The surface covered by this 64-residue minibinder was a patchwork of helices, strands and loops, with hydrophobic patches bordered by charged side chains, on a prephenate dehydratase domain-containing protein from Lentilactobacillus.

Target: MKLHTLGPETTDSYKAAMYLREMYLDLEDAELVLHDSFDDIYRKLDDEQGDLFLVPVAYRSAQSNGNWADNNLKYWDTLKIMDVFKLPIMPLVLVRNPDGKDGEAVLHPSTKELIKEYSLNQGRKLHLEFVDSKAEALRKFESDKYEFSIVTKDVYQSNCADRQDEVLAEYEPNMVWCLYRIGIQQKAV

Starting binder: MPKRRSLDDLADDDIIKLIIFLLQFAQHFEDNGDGDGWAAAFALAEIYIDEYEEWRRRRAEAAR

Backbone model:
């Protein structure tokens, strides 16, 4: 039995899939198939019959303007809902480099609302530069050109332990996940 | 080893259907720019997710 979700193994999707393998006896030996995008999984449903598919409810395709809710309705006769559960994503930290350029922040867009909340609470206007991943955000933050970033706590602690940055906040937001079984030929009525 | 739940047993629970309905409703509100509607529907969905997890926990304890 295969379980399809977003890779690589550093994603919250992979960790949620591992959680499911611990939780359910019938998933203990499931083969994890890690895709480059959720769109790739949705495109290949015909080839994935009988398999499982794990997707966050917050999923939104950048390419198709589609989201989890749209796809849940679109594939009503193909995707059988097996479970809906809450799991925290990997913890994040808001870090400040006092030697960085005043008010400059480098972030992945997924953390945008967290930094805006901080900005509002502190009464500071920040300039936000967006990058394609939290790992890229951390890499740029390490260049000392930015005052702020929000990055994965474990990666920051592993790579930046010797820096004189301030950790201003920690976040453990929950993600809601939907688990499907793919059954394309169930129209046998 | 302790017996864990089968995934197929969960799929028949009416509370999963209710949670999915509320999450669909939340997305509908967000798509129409109704942030208050989204917040209310999503909060309700989270309450039922938490209740379902608690109910599962109690059932597992009772089966011991």
């Amino acid at each position: 039995m295969k379980l399809h979700t977003l890779g690589p193994e550093t994603t919250d999707s992979y960790k949620a899939a591992m959680y499911l393998r611990e939780m359910y006896l019938d998933l203990e030996d499931a083969e994890l198939v890690l895709h480059d995008s959720f769109d790739d999984i949705y495109r290949k449903l015909d080839d994935e019959q009988g398999d499982l598919f794990l997707v966050p409810v917050a999923y939104r395709s950048a390419q198709s303007n589609g989201n989890w809710a749209d796809n849940n309705l679109k594939y009503w006769d193909t995707l059988k809902i097996m479970d809906v559960f809450k799991l925290p994503i990997m913890p994040l930290v808001l870090v400040r480099n006092p030697d960085g350029k005043d008010g400059e922040a480098v972030l992945h867009p997924s953390t945008k609302e967290l930094i805006k909340e901080y900005s509002l609470n502190q009464g500071r206007k920040l300039h936000l530069e967006f990058v394609d991943s939290k790992a890229e955000a951390l890499r740029k933050f390490e260049s000392d050109k930015y005052e702020f970033s929000i990055v994965t706590k474990d990666v920051y602690q592993s790579n930046c332990a010797d820096r004189q940055d301030e950790v201003l906040a920690e976040y453990e937001p929950n993600m809601v996940w939907c688990l499907y079984r793919i059954g394309i030929q169930q129209k046998a009525v | 080893m302790p017996k864990r739940r089968s995934l197929d047993d969960l799929a028949d629970d009416d509370i999963i259907k209710l949670i999915i309905f509320l999450l669909q409703f939340a997305q509908h509100f967000e798509d129409n720019g109704d942030g208050d509607g989204w917040a209310a529907a999503f909060a309700l969905a989270e309450i039922y997710i938490d209740e379902y997890e608690e109910w599962r926990r109690r059932r597992a304890e009772a089966a011991r």

The binder's N-terminal loop lay along target residues 22–28, its first helix crossed target W68 and V84, and its second ran past target K86 and V176. All structures and outcomes here were computed, and real binding may differ. Each candidate was made from the baseline, the best design up to that point, and mutations always refer to the binder.

The first candidate, G35D, changed a second-helix glycine that had no steady contact. With it, the predicted complex seemed about as tightly bound. The aspartate found no partner either, and new contacts elsewhere, including a salt bridge from binder D12 to target K80, brought no net gain.

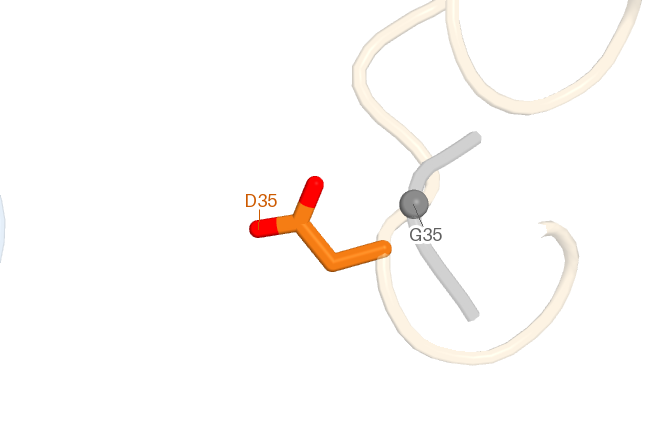
G35D, with no target residue near enough to draw; close-ups show old side chains in gray, new ones in orange and target residues in blue. Only one of the repeated predictions is pictured each time, with dashes for its possible hydrogen bonds; the text follows the consensus of the predictions, so the two can differ.

R4F+L7A+I19Q+Q24N altered the loop and first helix. R4 had paired with target E28, L7 had nestled among target Y24, L27, L52, M82 and L179, I19 had touched target V84, and Q24 had hydrogen-bonded to the backbone of target A69. Carrying these, the binder was predicted to interact far more weakly and could not be placed reliably. Lost hydrophobic and polar contacts could both have contributed.

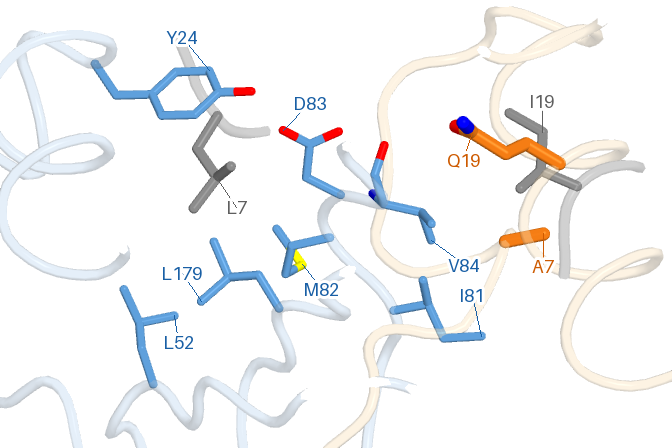
L7A and I19Q overlaid on the baseline pose, near target Y24, L52, M82, V84 and L179.

I16L+L23S+E30I+D31P fell within the first helix. I16 had grazed target residues 81–84, L23 had rested against target V57 and W68, E30 had no steady partner, and D31 had sat near the like-charged target D70. The predicted change in binding was a large decrease, with no dependable pose. Serine may have left a hydrophobic patch uncovered, or proline may have disrupted the helix.

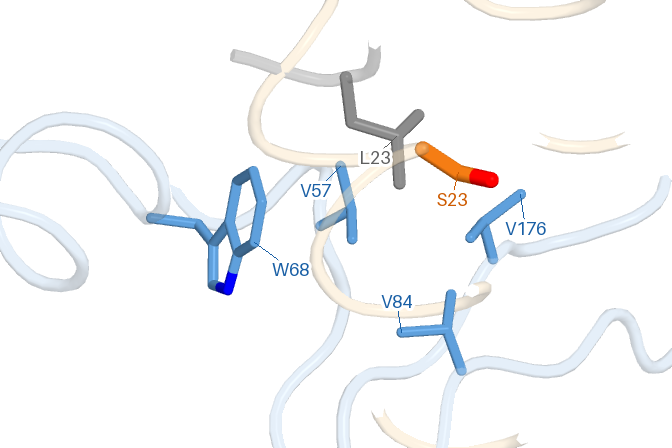
L23S overlaid on the baseline pose, near target V57, W68, V84 and V176.

Q24N alone shortened the glutamine that had touched target A69 and L73 and bonded to the A69 backbone. With this mutation, the modelled complex seemed far more loosely bound, and its arrangement became uncertain. Asparagine keeps the amide but is one methylene shorter, so reach probably mattered. This mutation could by itself have accounted for the earlier loss in the combination containing it.

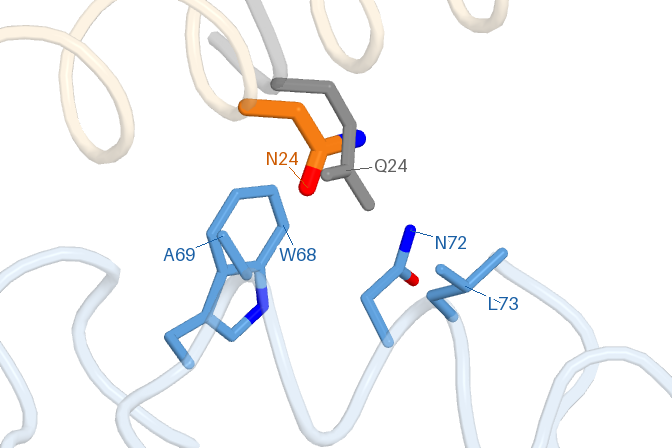
Q24N beside target W68, A69, N72 and L73.

In L10I+A11L+I16H+I49L, the original L10 had contacted target Y24, A11 had met target M82, I16 had skimmed the nearby strand, and I49 had lain against target F85, K86 and V176. The resulting binder was expected to interact far more weakly than the baseline, and no reliable pose emerged. Changes in branching and bulk may have spoiled the fit, though no single mutation could be blamed.

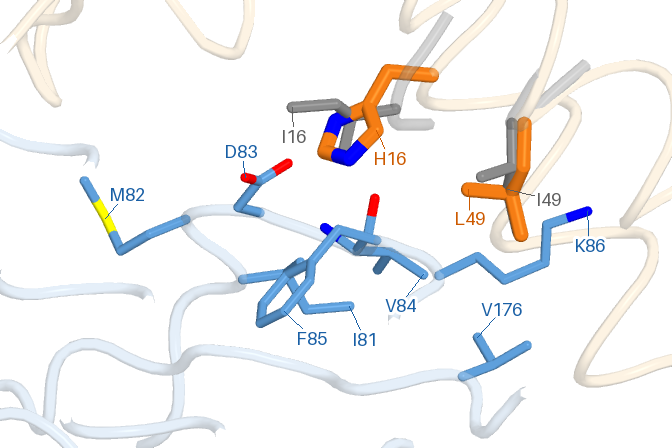
I49L and I16H beside target residues 81–86 and V176.

L10W+I20Y+Q27Y+R56L replaced contacts to target Y24 from L10, to target W68, I81 and V84 from I20, and to target N67 and A69 from Q27. R56 had bonded to target Y24 and D83. Predicted binding fell sharply, leaving the binder's placement unresolved. The added aromatics might have crowded the interface, while leucine could not keep the salt bridge.

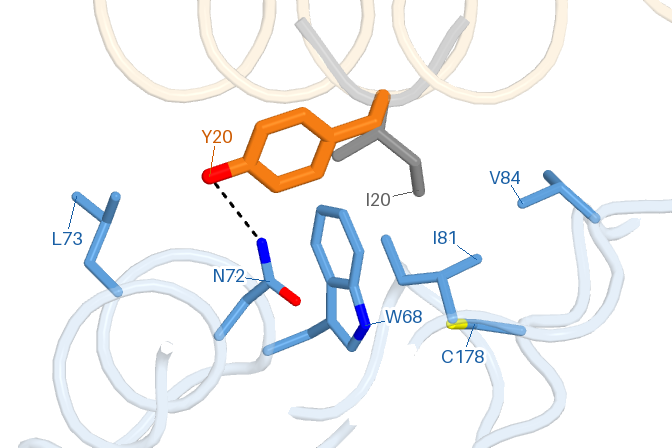
I20Y among target W68, N72, L73, I81, V84 and C178.

L10M changed only the loop leucine resting on target Y24. With methionine, the predicted complex seemed just as tightly bound. The flexible side chain kept that contact and also reached target D83, apparently an equivalent fit.

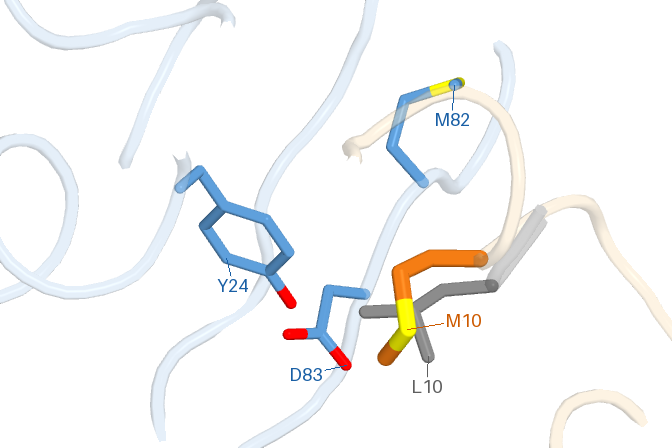
L10M near target Y24, M82 and D83.

Q27A trimmed the glutamine lying against target N67 and A69. Carrying it, the binder roughly matched the baseline in predicted strength. Alanine only brushed those residues, while binder D31 gained a hydrogen bond to target N67. This glutamine seemed much more dispensable than binder Q24, one turn away.

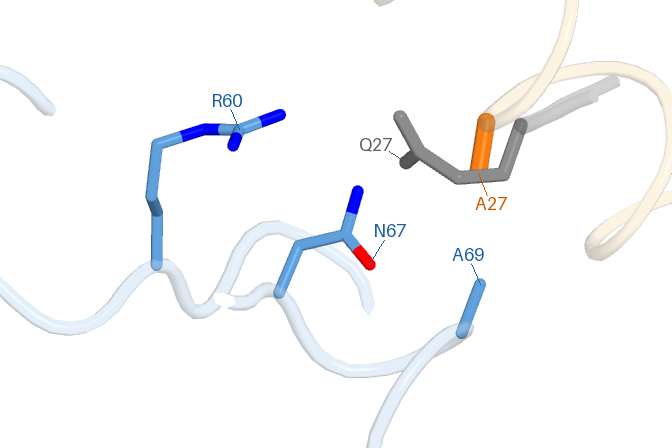
Q27A near target R60, N67 and A69.

I20W enlarged the isoleucine seated among target W68, I81 and V84. The computed effect on binding was a decrease. Tryptophan kept target W68 and I81, reached N72 and hydrogen-bonded to Y180, but lost V84. Despite the added contacts, the site probably suited a compact aliphatic side chain better.

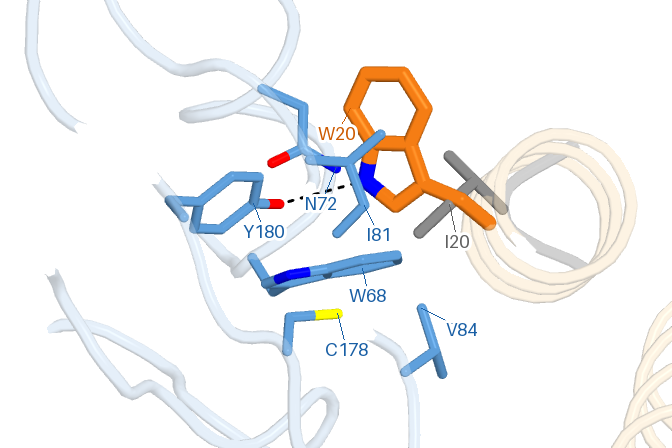
I20W among target W68, N72, I81, V84, C178 and Y180.

L7F put a ring in place of the leucine in the hydrophobic pocket around target Y24, L27 and M82. With it, the modelled complex seemed as tightly bound as before. Phenylalanine preserved the leucine's contacts and backbone hydrogen bond and also leaned on target D26, suggesting that the pocket had room to spare.

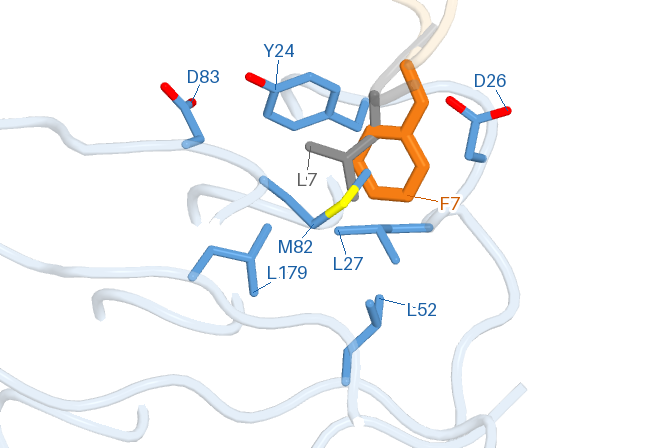
L7F among target Y24, D26, L27, L52, M82 and L179.

D8V+I16M+Q24W+Y52R changed the aspartate paired with target R181, the isoleucine skimming the target strand, the glutamine bonded to target A69, and a tyrosine grazing target D83. This binder's predicted interaction was weaker than the baseline's. M16 settled against target residues 81–83 and R52 paired with target D83, but the R181 salt bridge disappeared and binder I20 lost target W68 and V84. W24 still reached target A69 and L73, without the hydrogen bond. The losses presumably outweighed the gains.

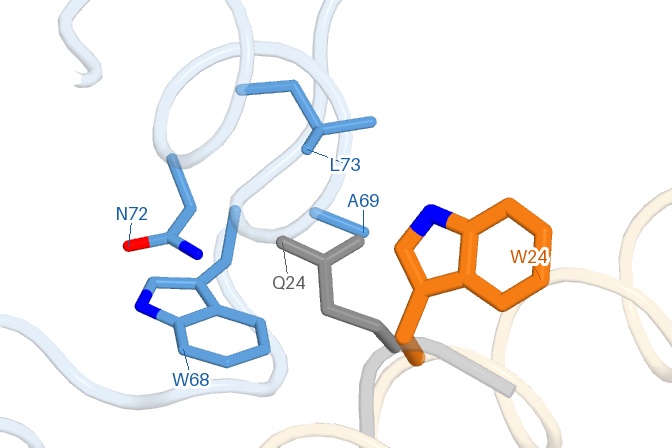
Q24W beside target W68, A69, N72 and L73.

R4P removed the arginine that had touched target E22 and L25, bonded to the E22 backbone and paired with E28. Predicted binding was essentially unchanged. Proline kept only target L25, while binder E30 gained a salt bridge to target R60. The arginine's polar contacts were perhaps too exposed to contribute much.

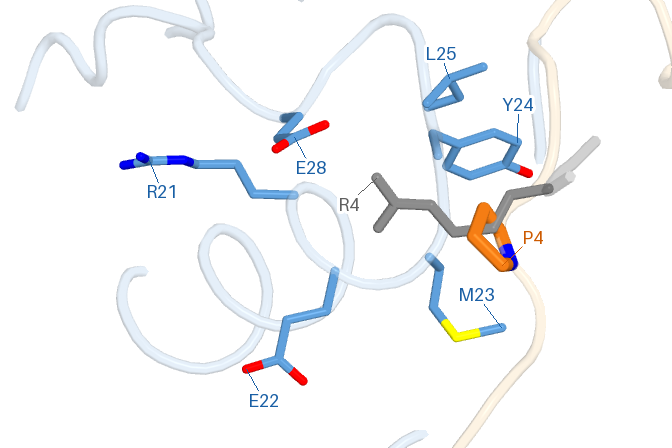
R4P near target E22, L25 and E28.

Y52F took the hydroxyl off the tyrosine grazing target D83. With this mutation, the computed complex seemed equally tight. Phenylalanine made only glancing contact with target D83 and V84, so the hydroxyl had probably added little.

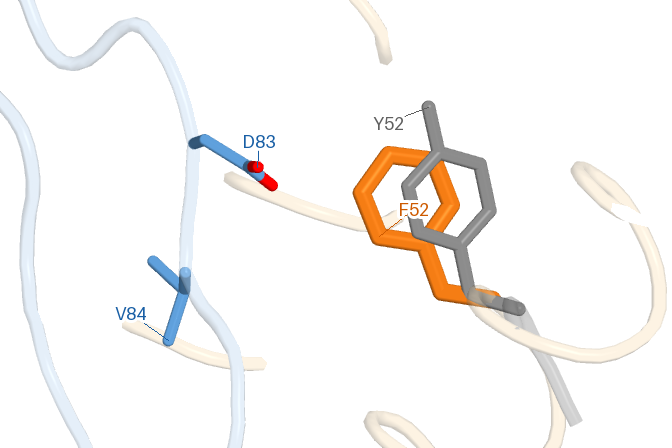
Y52F near target D83 and V84.

R5Y+L7F+L10A+D31S involved an arginine brushing target residues 24–26, the pocket leucine, the leucine on target Y24, and the aspartate near target D70. Carrying them, the binder was predicted to match the baseline. Y5 lay against target M23 and Y24 and made backbone hydrogen bonds to M23 and L25, while F7 again filled the pocket. A10 nearly lost contact, and S31 removed the like-charge pairing. Gains and losses may have cancelled, and the starting design remained the baseline.

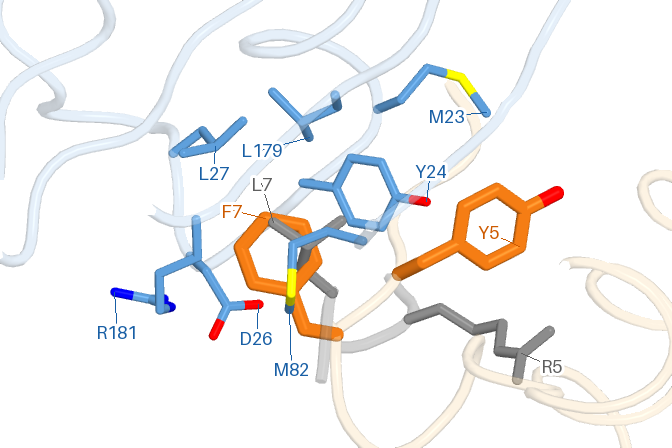
L7F and R5Y near target M23, Y24, D26, L27, M82 and L179.

F21G+F29H+G35D+W38Y changed helical positions that all lacked steady target contacts. The predicted change in binding was an increase, and this candidate became the baseline. D35 now approached the like-charged target E113, while the other new residues stayed clear of the target. Elsewhere, binder S6 and L7 engaged target D26, and binder E30 paired with target R60. Those contacts had also appeared in candidates that did not improve, so they did not explain the gain. G35D alone had been neutral, and a change in how the helices fitted together was one possibility.

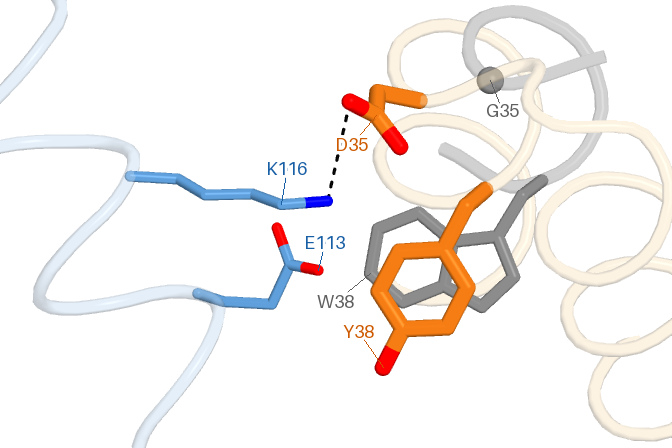
G35D and W38Y near target E113 and K116.

R56K changed the second-helix arginine paired with target D83 in this new baseline. With lysine, the predicted complex seemed more tightly bound, and the mutation was carried forward. The salt bridge persisted, while binder L7 lost target L52 and binder L10 lost target D83. The smaller charged group may have fitted more comfortably, but the contacts offered no clear reason.

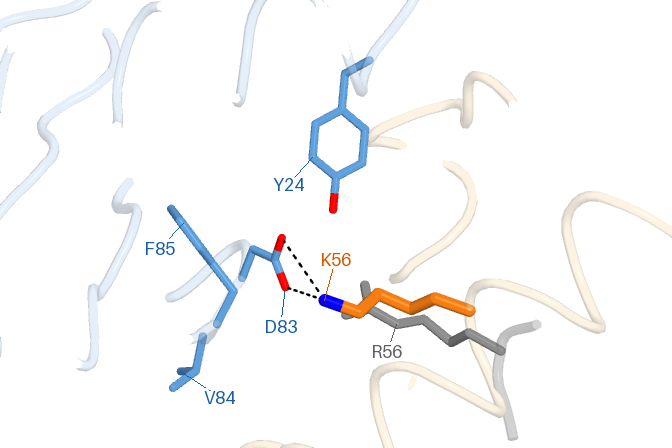
R56K near target Y24, D83, V84 and F85.

S6E+L10A+E53R+K56S replaced the serine bonded to target D26, the leucine on target Y24, a glutamate grazing target Y19, and the lysine paired with target D83. Carrying these, the binder was expected to interact more weakly than the baseline. R53 took over the salt bridge and S56 had no steady contact, while E6 lost the hydrogen bond and A10 left target Y24. A weakened loop or a less suitable salt bridge could have been responsible.

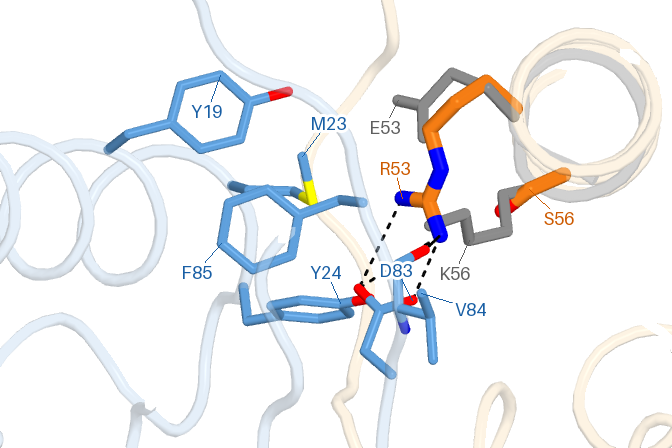
E53R and K56S near target Y19, Y24, D83 and F85.

The best design overall carried F21G+F29H+G35D+W38Y+R56K. It was predicted to bind far better than the start, with a confidently modelled interface in which binder D35 also paired with target K116.

Final binder: MPKRRSLDDLADDDIIKLIIGLLQFAQHHEDNGDDDGYAAAFALAEIYIDEYEEWKRRRAEAAR

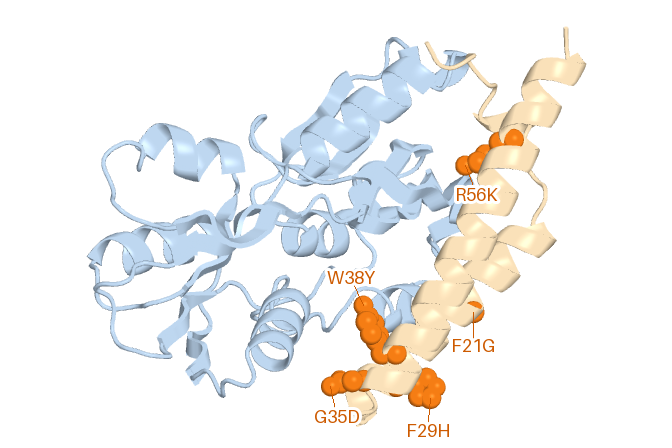
The final complex, with the target in pale blue, the binder in pale orange and side chains that differ from the start as orange spheres.

The predictions favored a loop hydrogen-bonded along target residues 23–26, with leucine or phenylalanine at binder position 7 filling the pocket by target Y24 and M82. On the first helix they favored glutamine at 24, long enough to reach the backbone of target A69, and isoleucine at 20 against target W68, I81 and V84. Binder I19, L23, F42 and I49 completed the hydrophobic face, though none was tested alone. Charge complemented the strand, with binder E46 and D50 facing target K86, and lysine preferred to arginine at 56 opposite target D83. Binder positions 4, 10, 27 and 52 tolerated some change, and the jointly changed 21, 29, 35 and 38 suggested looking beyond direct contacts. The clearest things to avoid were shortening binder Q24 and putting tryptophan at 20, and changing several hydrophobic contacts at once was also risky.